The binder covers the end of a helix, the loop that follows it and a few neighbouring loop residues on its target, the C-terminal part of a transcriptional regulatory protein from Bacteroidota.

Target: MQAIARRKFGLREDTVSIGGFVVHLGKRLVTCGEQEIPLSRKEFDMLSYLLMHRNRPLSRIQLYEHVWGDFASEESDSNHIDVHIKNIRKKLGEFADVSWLETVRGIGYKIRAAT

Starting nanobody: QVQLVESGGGLVQAGDSLRLSCAASGRTSSTAYMGWFRQALGKEREFVAVITLSDGLTYYTDSVKGRFTISRDNAKNTVYLQMNSLKPEDTAVYYCARRRPNAVGRVSDESNYAYWGQGTQVTVSS

Computed backbone of the complex, before any changes:
Amino acid sequence: MQAIARRKFGLREDTVSIGGFVVHLGKRLVTCGEQEIPLSRKEFDMLSYLLMHRNRPLSRIQLYEHVWGDFASEESDSNHIDVHIKNIRKKLGEFADVSWLETVRGIGYKIRAAT
Amino acid sequence: QVQLVESGGGLVQAGDSLRLSCAASGRTSSTAYMGWFRQALGKEREFVAVITLSDGLTYYTDSVKGRFTISRDNAKNTVYLQMNSLKPEDTAVYYCARRRPNAVGRVSDESNYAYWGQGTQVTVSS
């Protein structure tokens, strides 16, 4: 359950906008205009965690431990992150630009947002 | 101002391959989507394939998955459509198209594409 991310952001309206998308934290739903874009539970949790820390790179280990609730035990477990990021990009990119979801070479992933 | 020029169309037999090219001129954006629609005689224009120029993500209509491959060469501002195992049902005028900046909505929605080529004929005989 990722309700703590909502409180850490201090969000009053339970939504976060990024690119052409709106992320509905309470409903666990992403929209682009009127289109609802289904994400898996782990995909949504990963996106939400990256949004909580926007403009800061998160390592594959940080992402794994947050989303799976467990230590990354092997390199292959942290490589699941690359697959989930690819799936998020593929699903969202059908509707609008996703270049704000960045790969940070040698570190991990970041959501680029205007400051 | 963007201009799109298609090439590579022609007459082929069923089972053959063709490669279409679409060269873009003018200012281009790294966040652009470029791709292909087609229109068969007497039918509405339909989505075929698109690639995102920033991330290389590809999307295809179901009837061409596994047979067609879209690719890009950003240095040449060119998008390619490799068409394998062609069928008579693929006969159409193929149009290159570029999506409006900041468009939102499905990649198959042609109302989001502001720039179009003149079209190139592909004819597949049985």

All structures and changes in binding come from computation, not experiment. Nanobody numbering is sequential, and CDR1 to CDR3 are its binding loops. Each trial mutates the current lead, initially the starting nanobody, and is compared with it.

Trial 1. Is the Tyr33His, Leu57Ile, Val104Ala variant predicted to bind worse than the current lead?

Result: Yes, far worse, with no reliable pose. In the lead, Tyr33 (CDR1) hydrogen-bonds to the backbone of target Gly93, Ala96 and Asp97. Leu57 (CDR2) rests against target Arg89 and Lys90, and Val104 (CDR3) against Cys32 and Ala96. Any of the three mutations could be responsible.

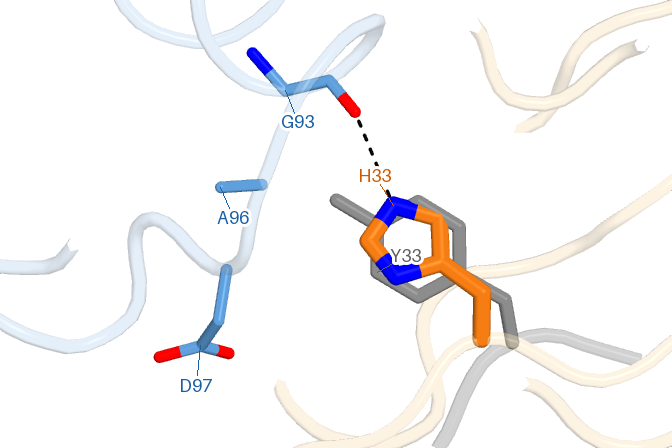
Tyr33His near target Gly93, Ala96 and Asp97, with the old side chain gray, the new one orange and target residues blue. The close-ups each come from a single predicted structure, whose polar contacts are dashed; a bond that most other predictions lack is treated as absent in the text.

Trial 2. Does the Tyr59Leu, Gly105Leu variant lose predicted affinity?

Result: Yes, a great deal, and its position is uncertain. Tyr59 (CDR2) lies across target Lys90, Gly93 and Glu94, making backbone hydrogen bonds that leucine's side chain cannot. Gly105 (CDR3) pairs backbone to backbone with target Phe95, where a side chain may not fit.

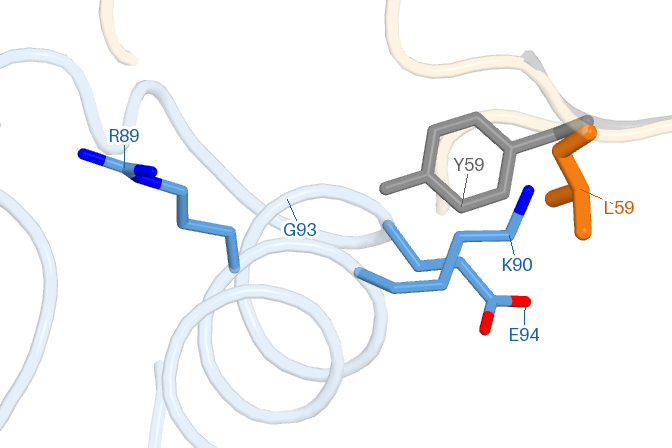
Tyr59Leu overlaid on the earlier pose, near target Lys90, Gly93 and Glu94.

Trial 3. Would you expect Thr58Tyr, Val104Ser and Arg106Ile to destabilise the complex?

Result: Yes, probably severely; no convincing pose emerges. Thr58 (CDR2) bonds to target Lys90 through backbone. Serine makes the hydrophobic position 104 smaller and polar, while isoleucine cannot reproduce the salt bridge from Arg106 (CDR3) to target Glu94.

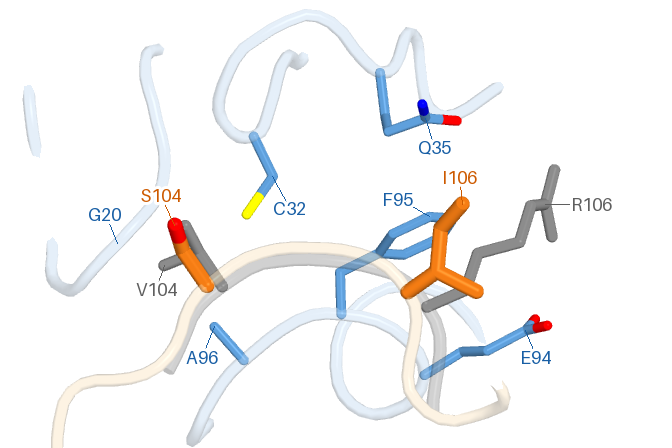
Val104Ser and Arg106Ile overlaid on the earlier pose, near target Cys32, Glu94, Phe95 and Ala96.

Trial 4. Is the Leu57Val, Thr58Glu, Asn102Gly variant a poorer predicted binder?

Result: Yes, it is worse. The shorter Val57 still reaches target Lys90 but loses Arg89, a possible cause. Glu58 keeps the backbone bond, Tyr59 gains one to target Gly93, and position 102 (CDR3) has no steady contact before or after.

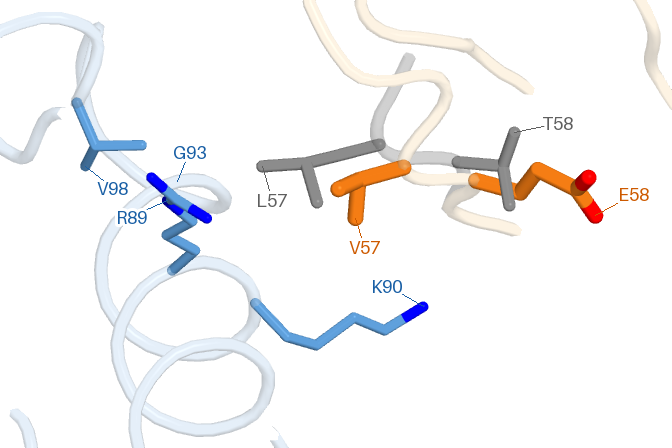
Leu57Val and Thr58Glu near target Arg89 and Lys90.

Trial 5. Do Tyr33His and Ala103Lys cost predicted affinity?

Result: No, affinity rises, and this becomes the current lead. His33 keeps only the hydrogen bond to target Gly93 and settles against Ala96, while binder Ser54 (CDR2) gains a bond to target Asp97. The smaller ring may allow this rearrangement. Position 103 (CDR3) only grazes target Phe95 and Ala96 either way, but credit cannot be divided.

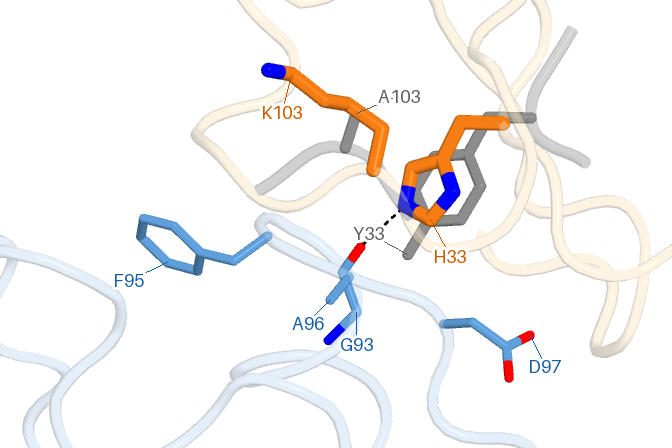
Tyr33His and Ala103Lys near target Gly93, Phe95, Ala96 and Asp97.

Trial 6. Would you expect Asp55Leu, Leu57Ile and Thr58Glu to destabilise the complex?

Result: No, it is likely stabilised, and all three carry forward. Asp55 (CDR2) sat near the like charge of target Asp97. Leucine plausibly relieves that repulsion, and it nestles against target Arg89, Val98 and Ser99. Ile57 reaches both Arg89 and Lys90, where the lead's leucine met only Arg89. Glu58 retains the backbone bond.

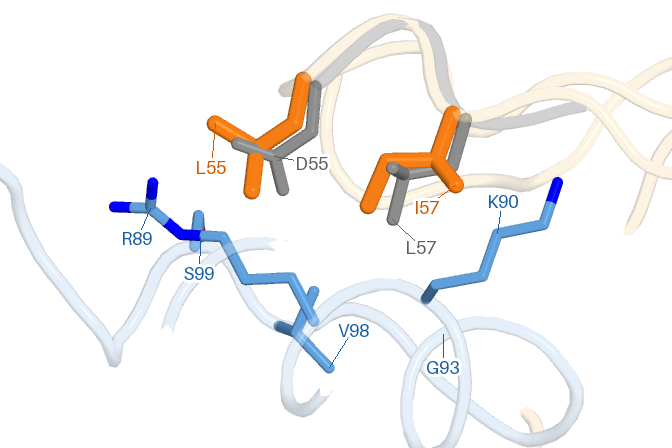
Leu57Ile and Asp55Leu near target Arg89, Lys90, Val98 and Ser99.

Trial 7. Is the Val104Ile, Arg106Val variant modelled to bind worse?

Result: Yes, much worse, and it cannot be placed reliably. Val106 cannot supply arginine's salt bridge to target Glu94 or the hydrogen bond it makes in this lead to Gln35. The larger Ile104 might also crowd target Cys32 and Ala96.

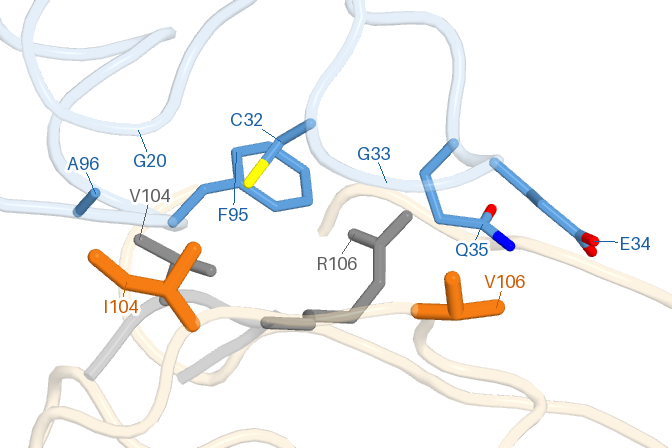
Val104Ile and Arg106Val near target Cys32, Gln35, Phe95 and Ala96.

Trial 8. Does the Ser54Arg, Tyr59Lys variant lose predicted affinity?

Result: Yes, heavily, leaving no dependable pose. Arginine could complement target Asp97 but may be too long for Ser54's place. Lysine removes Tyr59's flat ring and puts positive charge near target Lys90.

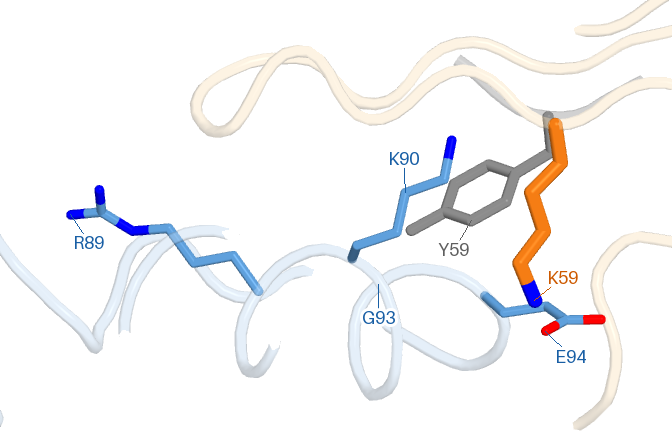
Tyr59Lys overlaid on the earlier pose, near target Lys90, Gly93 and Glu94.

Trial 9. Would you expect Arg99Trp and Lys103Leu to destabilise the complex?

Result: Yes, probably greatly, with the pose unresolved. Binder Arg99 (CDR3) hydrogen-bonds to the backbone of target Phe95, which a rigid tryptophan may be unable to do. Lys103 has little contact to lose, making position 99 the likelier cause.

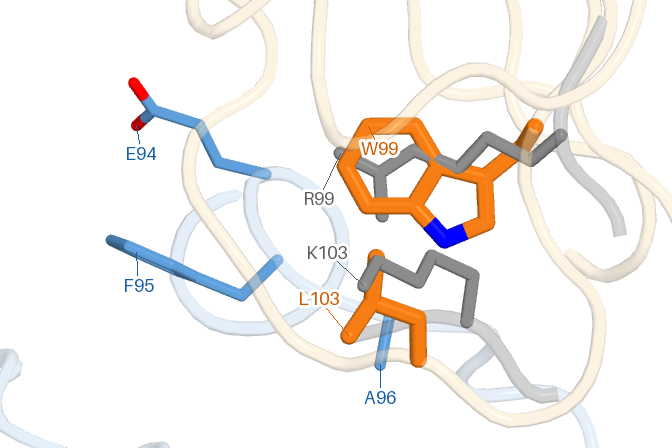
Arg99Trp and Lys103Leu overlaid on the earlier pose, near target Glu94, Phe95 and Ala96.

Trial 10. Is the Ser29Asp, Ser30Asn variant predicted to bind worse?

Result: No, it is better and becomes the current lead. The contacts of these CDR1 residues do not explain why: before and after, position 29 has no steady partner and position 30 merely brushes target Asp97.

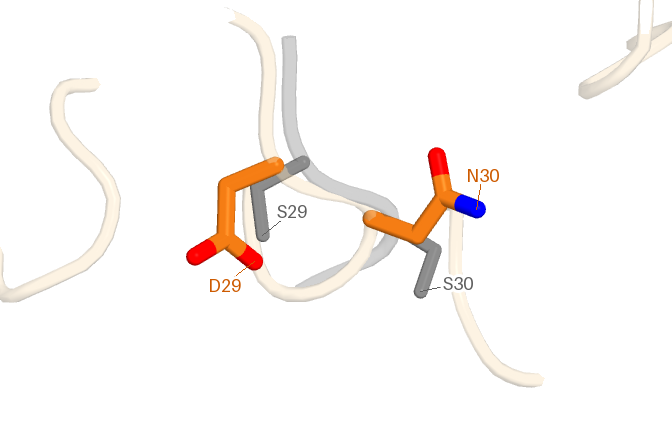
Ser30Asn and Ser29Asp, with no target residue close enough to draw.

Trial 11. Do Glu58Thr and Val104Ala cost predicted affinity?

Result: Yes, sharply, and no trustworthy pose remains. Threonine made the same backbone bond to target Lys90 in earlier leads, so suspicion falls on Ala104, which offers less surface to target Cys32 and Ala96. It may also explain trial 1, whose other mutations are both in the current lead.

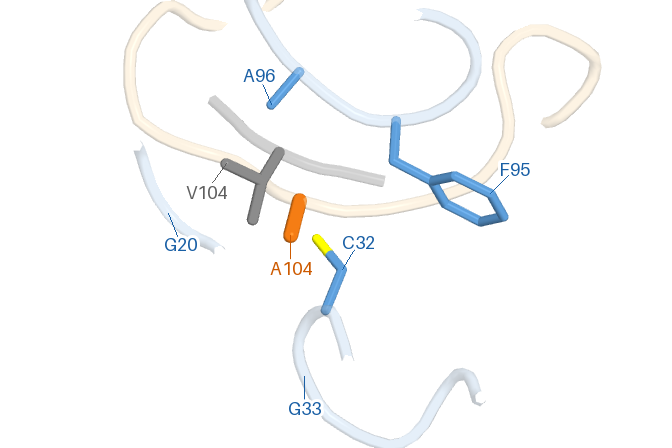
Val104Ala overlaid on the earlier pose, near target Cys32 and Ala96.

Trial 12. Would you expect Ser54Gln, Glu58His and Tyr59Val to destabilise the complex?

Result: Yes, likely by a wide margin, with placement uncertain. Valine lacks Tyr59's reach and hydroxyl, and the longer Gln54 may disturb the bond to target Asp97. Position 58 bonds through backbone, so histidine's effect is unclear.

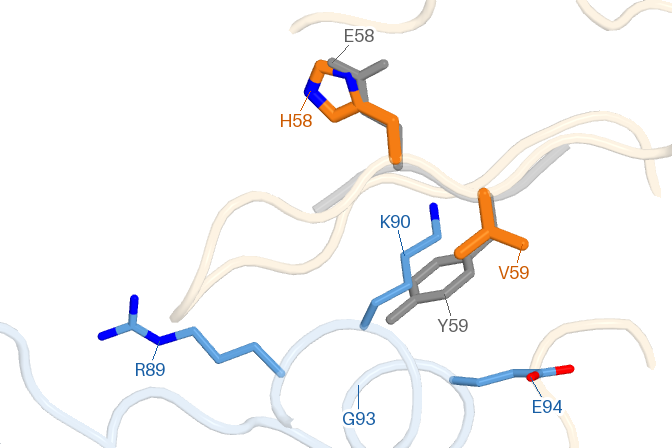
Tyr59Val and Glu58His overlaid on the earlier pose, near target Lys90, Gly93 and Glu94.

Trial 13. Is the His33Tyr, Leu55Glu, Ile57Gln variant a poorer predicted binder?

Result: Yes, far poorer. Tyr33 regains its backbone bonds to target Ala96 and Asp97, Tyr59 adds one to Gly93, and Glu55 forms a salt bridge with Arg89. However, Glu55 loses target Val98, and Gln57 only skims Arg89 and Lys90. The added polar contacts apparently do not repay the lost hydrophobic fit.

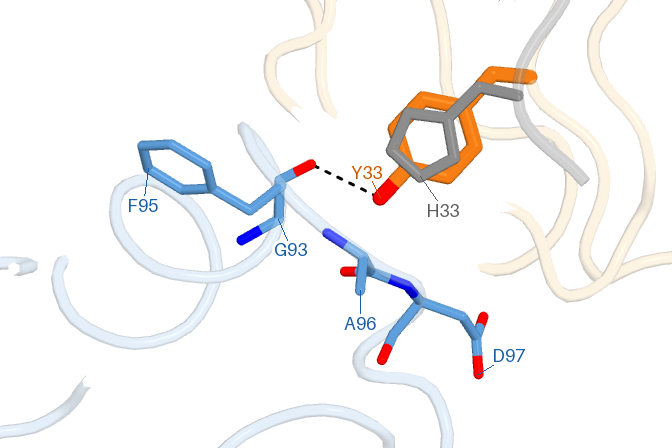
His33Tyr near target Gly93, Ala96 and Asp97.

Trial 14. Does the Thr31Val, Thr52Ile variant lose predicted affinity?

Result: Yes, a large amount. Thr31 (CDR1) sat against target Asp97, which valine hardly reaches. Ile52 (CDR2) presses on target Gly93, which threonine only grazed, and its bulk may displace the loop: Ser54 loses its bond to Asp97, and Leu55 leaves Val98 and Ser99.

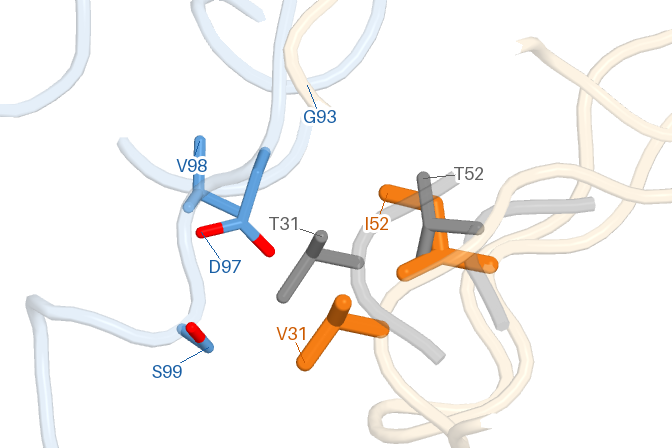
Thr31Val and Thr52Ile near target Gly93, Asp97, Val98 and Ser99.

Trial 15. Would you expect His33Glu, Ile57Lys and Arg106Gln to destabilise the complex?

Result: Yes, probably severely, with no credible pose. Glu33 brings negative charge near target Asp97, Lys57 brings positive charge beside Arg89 and Lys90, and neutral Gln106 cannot form the salt bridge to Glu94. Each could contribute.

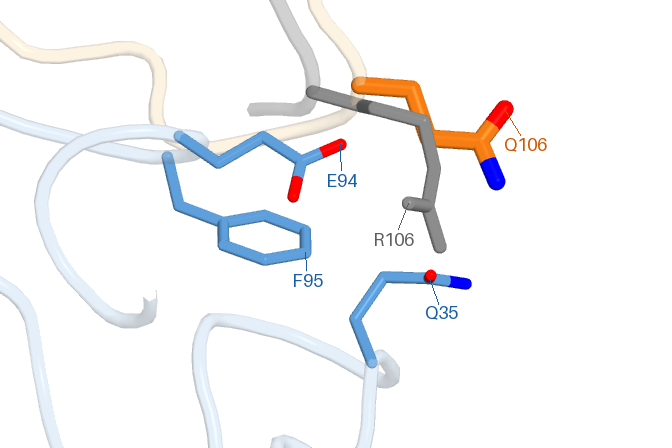
Arg106Gln overlaid on the earlier pose, near target Gln35, Glu94 and Phe95.

The best design is the lead from trial 10, carrying Ser29Asp, Ser30Asn, Tyr33His, Asp55Leu, Leu57Ile, Thr58Glu and Ala103Lys. It is predicted to bind far better than the start, with a confidently modelled interface.

Final nanobody: QVQLVESGGGLVQAGDSLRLSCAASGRTDNTAHMGWFRQALGKEREFVAVITLSLGIEYYTDSVKGRFTISRDNAKNTVYLQMNSLKPEDTAVYYCARRRPNKVGRVSDESNYAYWGQGTQVTVSS

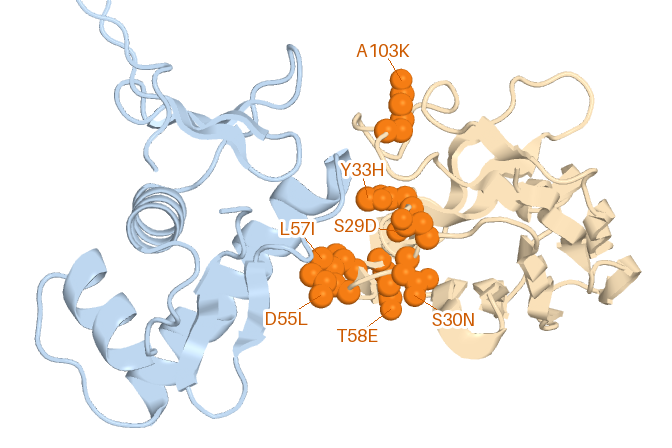
The final complex, with the target pale blue, the binder pale orange and side chains that differ from the start as orange spheres.

Because mutations came in groups, preferences at single positions are inferences. The predictions favor a binder that hydrogen-bonds to the exposed backbone of target Lys90 and Gly93 to Phe95, using His33, Tyr59 and Arg99 along with the main chain of Gly105 and Val107. They favor hydrophobic side chains at binder positions 55 and 57, against target Arg89, Lys90 and Val98, and valine at 104, against Cys32 and Ala96. Target Asp97 suits small polar partners at binder positions 31 and 54, and Glu94 suits arginine at 106.

The predictions argue against acidic residues facing target Asp97, polar replacements at binder positions 55 and 57, and added bulk at 52. Every variant that replaces Tyr59, Val104 or Arg106 is predicted to bind far worse, so these are the residues with the strongest case for being kept.